# Shaping a minibinder against a ferredoxin domain protein

The starting design is a 92-residue minibinder that lays its second and third helices across the strands and loops of its target, a (2Fe-2S) ferredoxin domain-containing protein from Sphingomonadaceae. Every complex here is a computed model, and every binding outcome is a prediction rather than a measurement.

Target sequence: MTTVRSDWSRTVLVCAKCSKKLGGGFGPRGKTSLAKALRKELGVKLGRKAPIGIVEVKCLKVCPRGAVTVVDSNDSRTWQIVRAGAPLETVIDALGLDRPDLNGSSQVQHDSAILEA

Starting design: NPPPLSEAEMAAAEAELRGMLEESKAEFVAALKQSDEPLQVKVNFYFIAALLMNAVMQEYEVDNEDDAKRLHKVVMDIGGEAEKEFDAFMAQ

The predicted pose of the binder on its target:
Amino acid sequence: MTTVRSDWSRTVLVCAKCSKKLGGGFGPRGKTSLAKALRKELGVKLGRKAPIGIVEVKCLKVCPRGAVTVVDSNDSRTWQIVRAGAPLETVIDALGLDRPDLNGSSQVQHDSAILEA
Amino acid sequence: NPPPLSEAEMAAAEAELRGMLEESKAEFVAALKQSDEPLQVKVNFYFIAALLMNAVMQEYEVDNEDDAKRLHKVVMDIGGEAEKEFDAFMAQ
């Protein structure tokens, strides 16, 4: 049996329908989806070499007013409700996306001193 | 930016992912009939779909972000079909 290892230390599902209802809800103009805003703030892209998989999915059926539902693979039974306009630094901290397991991945940590090099 | 795959390689990756997701969707529908937690079954399907997308990216060495977005579109297309199946099940 052959195995393939993933760089994704965790998978974070973001409800696309919640983002669509908000017209985005995040970023400087309030028009950026949560998934895109999180990727930008963390300096990650959708891809196999990212330290985490931030993936928009169809409706999660918990459709809060003025917020976006998020589910993290580390605790898939606790669904996170992220209010539109919340400071991204606060969201990242609350979701634990700035913890050492993110820092253990190959690329972001390597470039911390010379970002975008 | 990493270079994109050839169109032939990307078409193959998309087809493989679609096949895996169609099979996973069929298992999802069956799981709904066996579970008293249909929302959790739906969440589990979305995790499987995301992980299958990543597995295809590993297999085909998809590094270009626009190529990854093409695969994500397959996830969203099949996710839409799964949403219809879920809604039909819940309406019974």
């Amino acid at each position: 049996m052959t195995t393939v290892r993933s760089d994704w230390s965790r998978t974070v599902l973001v409800c696309a329908k919640c983002s669509k209802k908000l017209g985005g809800g995040f970023g400087p103009r309030g028009k950026t989806s949560l998934a895109k805003a999180l990727r930008k703030e963390l300096g990650v892209k959708l891809g196999r070499k990212a330290p985490i998989g931030i993936v928009e999915v169809k409706c999660l059926k918990v459709c809060p007013r003025g917020a976006v539902t998020v589910v993290d693979s580390n605790d898939s039974r606790t669904w996170q409700i992220v209010r539109a306009g919340a400071p991204l630094e606060t969201v990242i901290d609350a979701l634990g996306l700035d913890r050492p397991d993110l820092n253990g991945s190959s690329q972001v940590q390597h470039d911390s001193a010379i970002l975008e090099a | 930016n990493p270079p994109p795959l050839s169109e032939a390689e990307m078409a193959a990756a998309e087809a493989e992912l679609r096949g895996m997701l169609e099979e996973s969707k069929a298992e999802f529908v069956a799981a709904l009939k066996q579970s008293d937690e249909p929302l959790q079954v739906k969440v589990n399907f979305y995790f499987i779909a995301a992980l299958l997308m990543n597995a295809v990216m590993q297999e085909y060495e998809v590094d270009n972000e626009d190529d990854a977005k093409r695969l994500h579109k397959v996830v969203m297309d099949i996710g839409g079909e799964a949403e219809k199946e879920f809604d039909a099940f819940m309406a019974q």

Along helix 2, binder Y46 lies against target V57, K58 and L60, while binder F47 sits among target T11, L13, V71, D72, S73 and S76. The end of that helix and the following loop gather around target R48. Helix 3 runs back from target K45 to K61, which forms a salt bridge with binder D87.

Each variant is made from the current lead, initially the starting design, and compared with it. All substitutions are in the binder.

## Around target K58 and R48

Q: Would G79H be expected to raise or lower binding relative to the current lead?

A: Lower it, most likely. Binder G79, in helix 3, only grazes target K58, whereas histidine rests against target V57 and K58. Binder Q40 also gains a hydrogen bond to target S76. These added contacts do not explain a decline, though the ring may be too bulky for this spot.

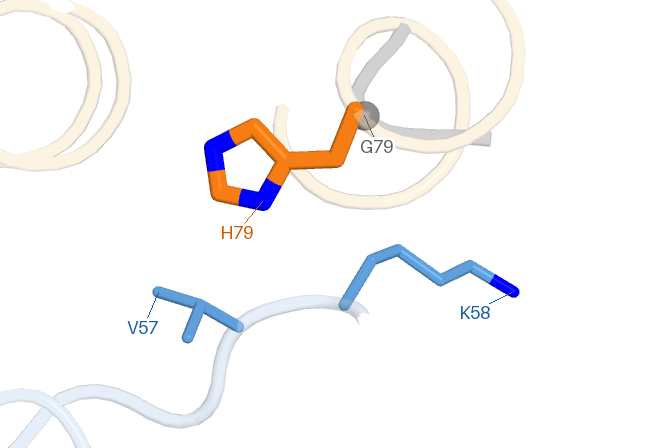
G79H beside target V57 and K58, with the old side chain gray, the new one orange and target residues blue. Only one of the repeated predictions is pictured each time, with dashes for its possible hydrogen bonds; the description keeps to bonds found in a majority of the models.

Q: If we introduce Q58N, should we expect the binder to improve?

A: No, expect no meaningful change. Near the end of helix 2, binder Q58 hydrogen-bonds to the side chain and backbone of target R48. The shorter asparagine loses those bonds but still touches target V4 and R48, suggesting that the bonds add little. The lead keeps Q58.

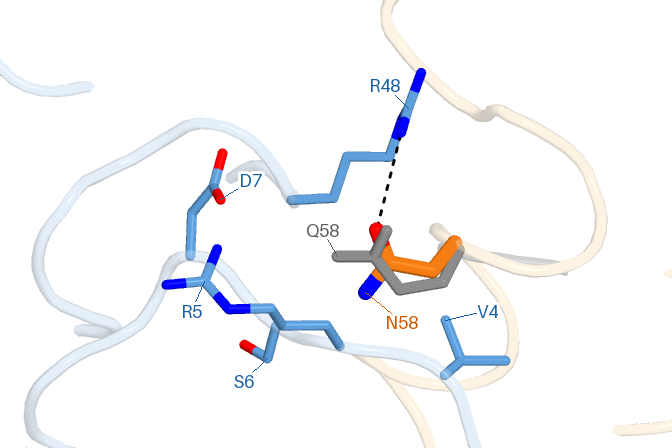
Q58N with target V4, S6, D7 and R48.

Q: Does Y46H + E83K bring stronger predicted binding than the current lead?

A: No, predicted binding weakens greatly. Binder Y46 covers target V57, K58 and L60, while binder E83, in helix 3, skims target K58 and C59. The variant cannot be placed reliably, so its contacts are unknown. A smaller ring could cover less surface, and a new positive charge could repel the target's lysines, but the effects cannot be separated.

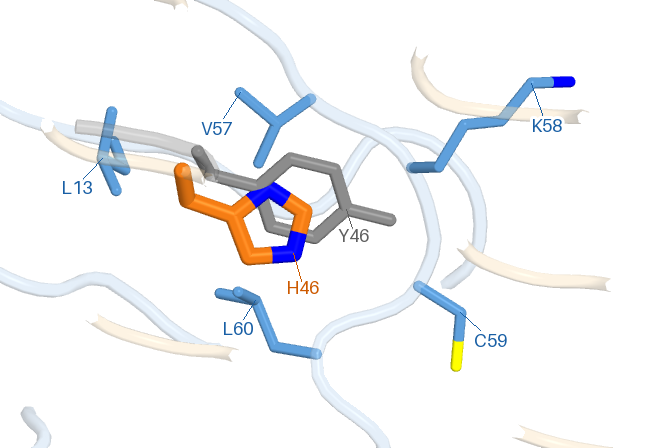
Y46H, laid onto the earlier design's pose, with target L13, V57, K58, C59 and L60.

Q: Is M57N likely to raise or lower binding?

A: Lower it, by the prediction. Binder M57, in helix 2, touches target W8, G47 and R48. The shorter, polar asparagine no longer reaches W8, and binder H72 loses target L46, although binder V62 gains a backbone hydrogen bond with target R48. Asparagine may simply fill this space less well than a larger side chain.

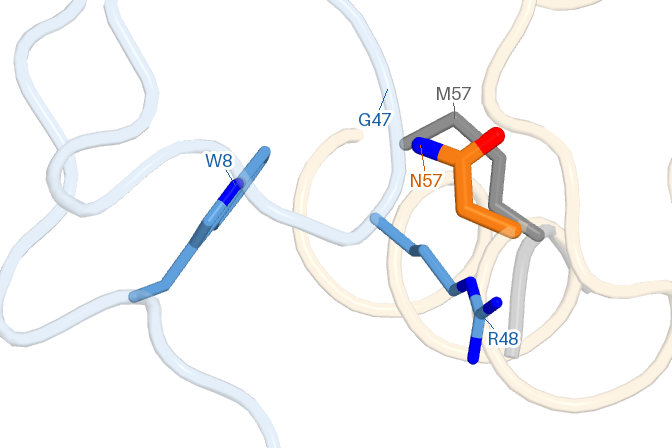
M57N with target W8, G47 and R48.

Q: Should we expect the binder to improve with K42L?

A: Yes, improvement is expected. Binder K42, in helix 2, hydrogen-bonds to the backbone of target C59, while leucine only brushes target C59 and K61. Binder Y46 now bonds to that backbone instead, and binder E83 gains a salt bridge with target K61. Removing a positive charge near the target lysine plausibly favors this pairing. K42L is carried forward in the current lead.

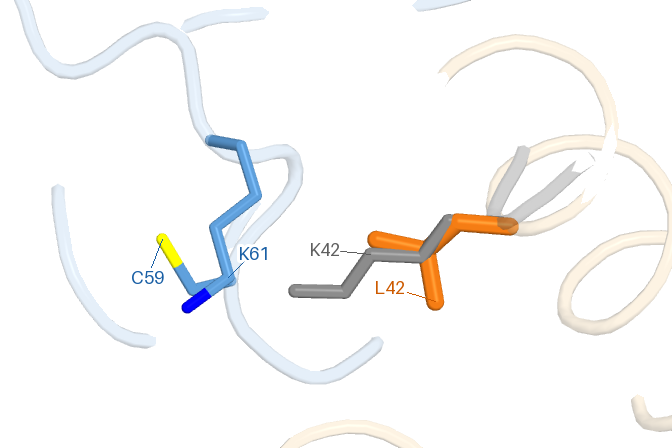
K42L with target C59 and K61.

## Along both contact helices

Q: Does M53F + H72K strengthen modelled binding over the current lead?

A: No, modelled binding weakens sharply. In helix 2, binder M53 touches target V55, whereas phenylalanine meets target W8 and L46. In helix 3, lysine replaces histidine's hydrogen bond to the target E56 backbone with a salt bridge to E56, but comes close to positively charged target R39. Binder Q58 also loses a hydrogen bond to target R48. Repulsion, extra bulk or both may be responsible.

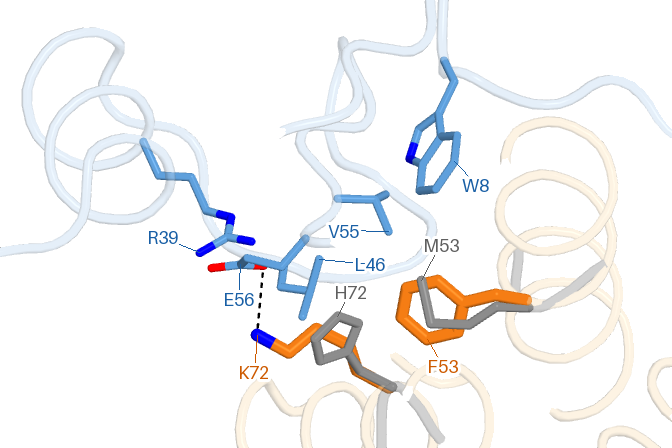
M53F + H72K with target W8, R39, L46, V55 and E56.

Q: Would G80K + F86H be expected to raise or lower binding?

A: Most likely lower it. Both sites are in helix 3. Lysine lies against target K58, which glycine hardly reaches, and histidine keeps phenylalanine's contact with target K61. Binder E37 loses its salt bridge to target R77, while binder D63 gains one to target K49. Placing lysine beside lysine may be costly, but neither substitution is tested alone.

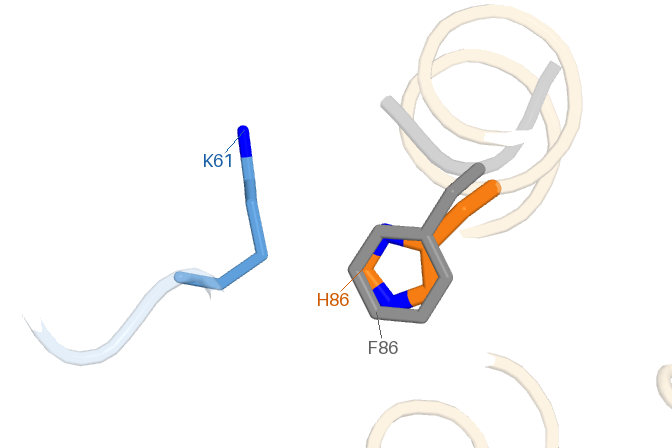
F86H beside target K61.

Q: If we introduce L39Q + F47M, should we expect an improvement?

A: No, expect about the same binding. Early in helix 2, glutamine keeps leucine's contacts with target K61 and W79 and adds a hydrogen bond to the K61 backbone. Methionine at 47 retains target T11, L13 and S73 but gives up V71, D72 and S76, while binder V43 picks up target V71. The changes may offset each other or each be small. Neither is kept.

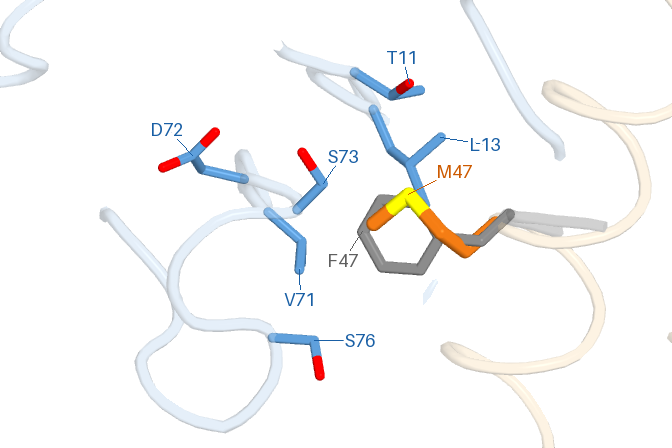
F47M among target T11, L13, V71, D72, S73 and S76.

Q: With K42L now present, does G79H bring stronger predicted binding?

A: No, predicted binding weakens again. As before, histidine meets target V57 and K58 where glycine makes only glancing contact with K58. The same result in two backgrounds supports the idea that a bulky ring fits poorly here.

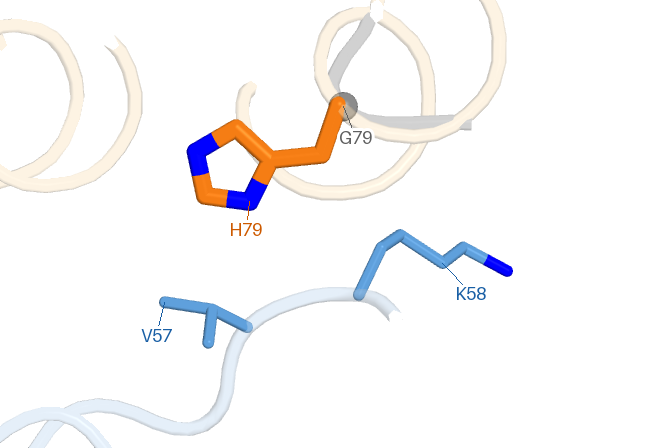
G79H with target V57 and K58.

Q: Relative to the current lead, is L51F + E61K likely to raise or lower binding?

A: Neither; predicted binding is essentially unchanged. Binder L51, in helix 2, skims target W8 and T11, and the larger phenylalanine settles against T11. Binder loop position 61 touches target R48 with either charge, while binder Y46 loses target K58. The contacts do not explain why the charge reversal is tolerated, and the lead stays as it is.

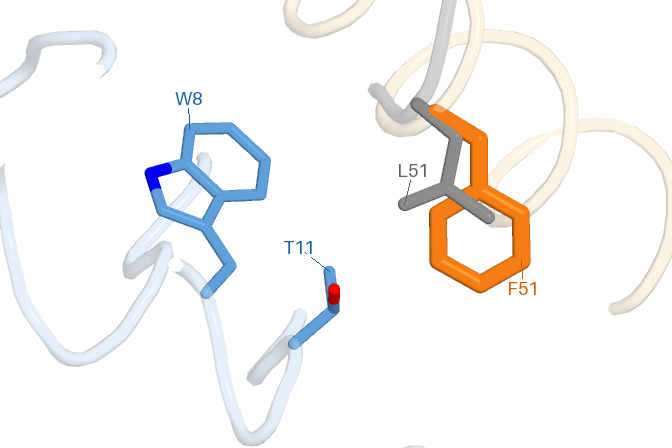
L51F with target W8 and T11.

## Helix 2 from end to end

Q: Should we expect Q40M + M57H to improve the binder?

A: Yes, expect an improvement. Methionine at 40 trades glutamine's hydrogen bond to the target S76 backbone for side-chain packing there. Histidine at 57 touches target G47 and R48, as methionine does in the lead. Elsewhere, binder L51 and N54 settle against target S6, and N54 gains a hydrogen bond to the target D7 backbone. These gains may outweigh losing a bond from binder Q58 to target R48 and the contact of binder H72 with target L46. Neither substitution can be credited alone, and both join the current lead.

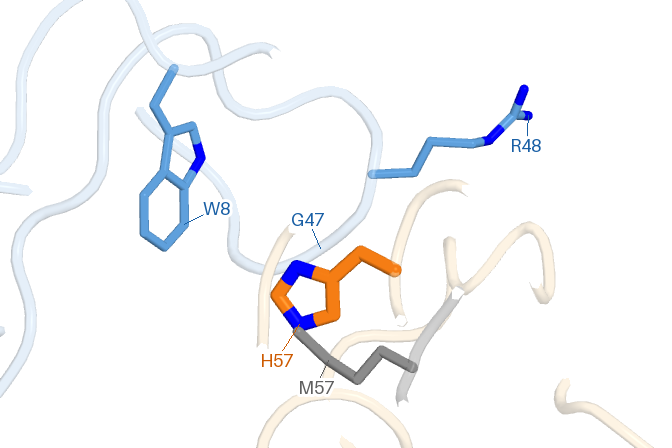
M57H with target W8, G47 and R48.

Q: Does F47R + L51I give stronger computed binding than this lead?

A: No, computed binding weakens. Binder F47 spans its original patch plus target I114, but arginine keeps only target S73. Isoleucine at 51 exchanges target S6, I114 and L115 for D111. A charged group probably suits the partly hydrophobic patch poorly, though the branched isoleucine may contribute.

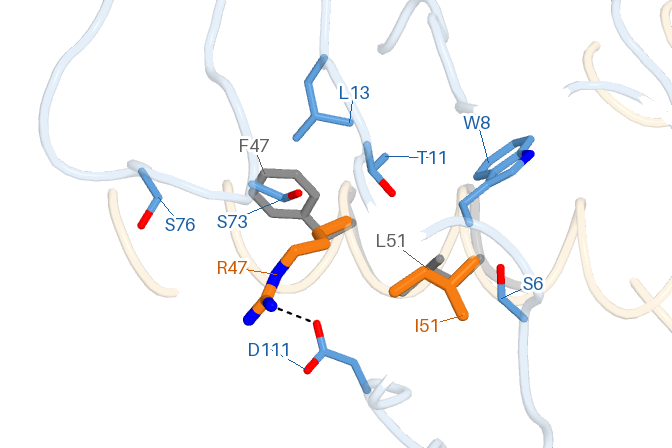
F47R + L51I with target S6, T11, L13, S73, S76 and D111.

Q: Would L39A be expected to raise or lower binding?

A: Neither; binding likely stays about the same. Binder L39 rests on target K61 and W79, while the small alanine makes no lasting contact. Binder L42 also loses target K61. This packing at the edge of the interface appears dispensable, but the lead retains L39.

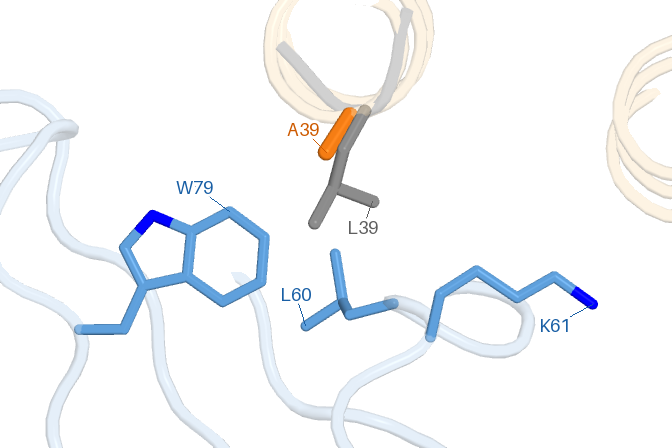
L39A with target L60, K61 and W79.

Q: If we introduce N54H, should we expect better binding?

A: No, expect little change. Binder N54 hydrogen-bonds to target S6 and the D7 backbone. Histidine bonds to target D7 and W8 instead and touches target R48, while binder L51, A55 and Q58 lose nearby contacts. The new polar bonds may compensate for the old ones. N54 stays in the lead.

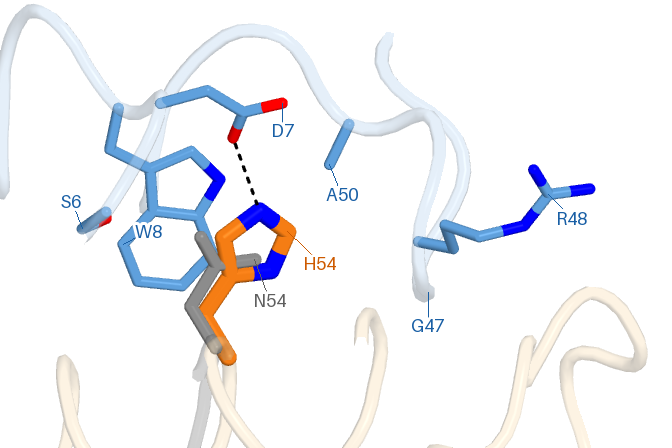
N54H with target S6, D7, W8 and R48.

Q: Does Y46E + N54L strengthen predicted binding?

A: No, it is predicted to weaken. Glutamate at 46 still touches target V57 and L60 but lacks tyrosine's contact with target K58 and its bond to the target C59 backbone. Leucine at 54 lies against target S6, W8 and R48, yet its side chain cannot replace asparagine's hydrogen bonds. Either loss could account for the decline.

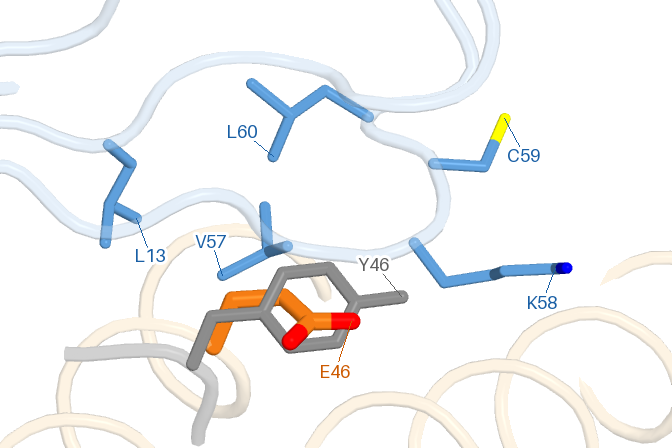
Y46E with target L13, V57, K58, C59 and L60.

## The target's central strand and flanking loops

Q: Would A50I + E65Y be expected to raise or lower binding relative to the current lead?

A: Lower it, most likely by a large margin. Binder A50, midway along helix 2, touches target V55, and isoleucine extends to target W8 and V57 too. In helix 3, tyrosine keeps target K45 but loses glutamate's hydrogen bond to the target L46 backbone. Binder N54 also loses its bond to target D7. Isoleucine may wedge the surfaces apart, although its effect is not isolated.

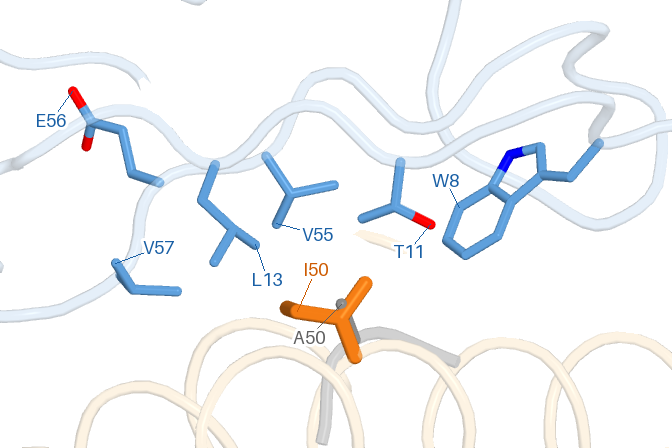
A50I with target W8, T11, L13, V55 and V57.

Q: Should we expect an improvement from F86M?

A: No, no meaningful change is expected. Late in helix 3, binder F86 lies against target K61, which methionine scarcely reaches. Binder L42 and E83 also lose packing there. The salt bridges to that lysine remain and may matter more than the ring. The lead is unchanged.

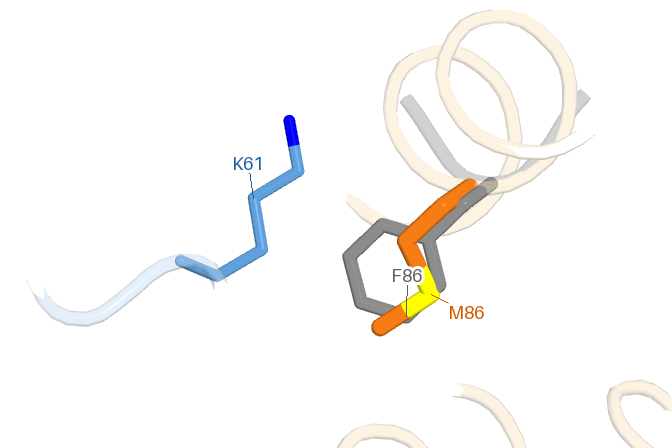
F86M beside target K61.

Q: Does G80A bring stronger modelled binding?

A: No; modelled binding roughly matches the current lead. Glycine and alanine both just graze target K58, and no other contacts change. There seems to be room for a methyl group at this helix 3 site but no clear benefit, so G80 stays.

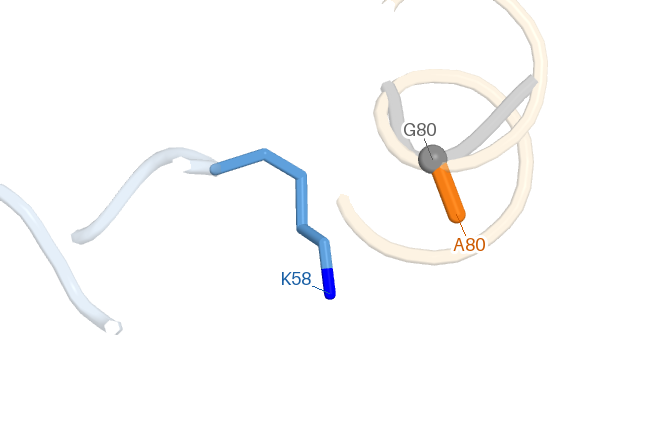
G80A beside target K58.

Q: Is N54F expected to raise or lower binding?

A: Lower it, most likely. Phenylalanine meets target W8 and R48 but forfeits asparagine's hydrogen bonds to target S6 and D7. Binder L51 and Q58 also lose contact with that loop. Since histidine is tolerated here, the likelier problem is the missing polar groups rather than the presence of a ring.

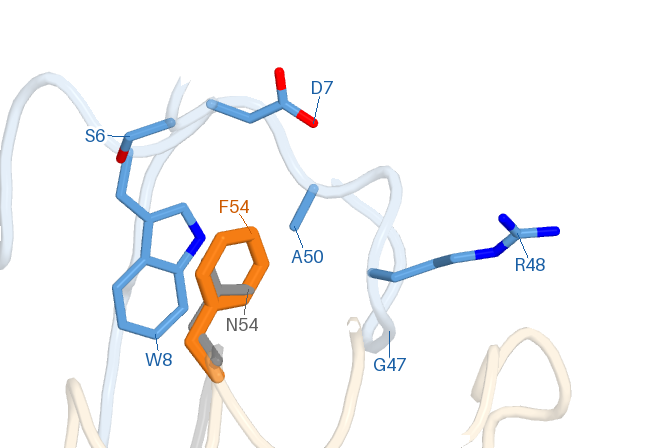
N54F with target S6, D7, W8 and R48.

## The whole interface

The best design overall carries Q40M + K42L + M57H. It is predicted to bind far better than the starting design, and its interface is modelled with confidence.

Final design: NPPPLSEAEMAAAEAELRGMLEESKAEFVAALKQSDEPLMVLVNFYFIAALLMNAVHQEYEVDNEDDAKRLHKVVMDIGGEAEKEFDAFMAQ

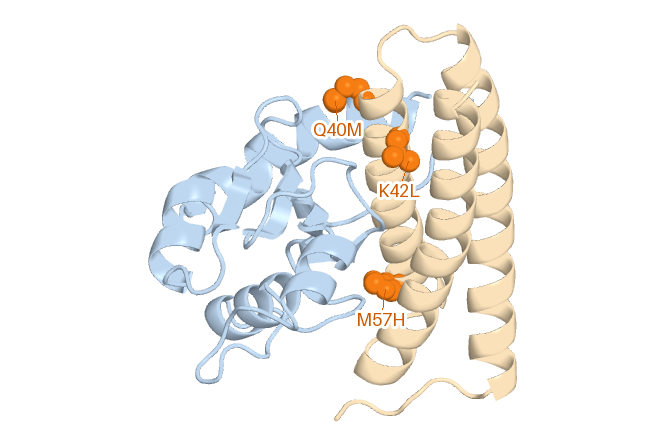
The final complex, with the target pale blue, the binder pale orange and the side chains that differ from the start as orange spheres.

The predictions favor an interface built on helix 2. Binder Y46 supplies an aromatic surface for target V57, K58 and L60, plus a hydrogen bond to the target C59 backbone. Binder position 47 appears to need a large nonpolar side chain, with small A50 and flexible M53 over target V55. These preferences come from paired substitutions and remain tentative.

Single substitutions give firmer guidance. The models prefer leucine to lysine at binder 42, where acidic binder E83 and D87 can then both pair with target K61. They favor a hydrogen-bonding side chain, asparagine or histidine, at binder 54. Binder M40 and H57 are favored as a pair, while binder positions 39, 58, 80 and 86 tolerate modest changes.

The predictions argue against histidine at binder 79, asparagine at 57 and phenylalanine at 54. Less certainly, they also discourage a charge at binder 46 or 47, extra bulk at 50 or 53, and new lysines close to target R39 or K58.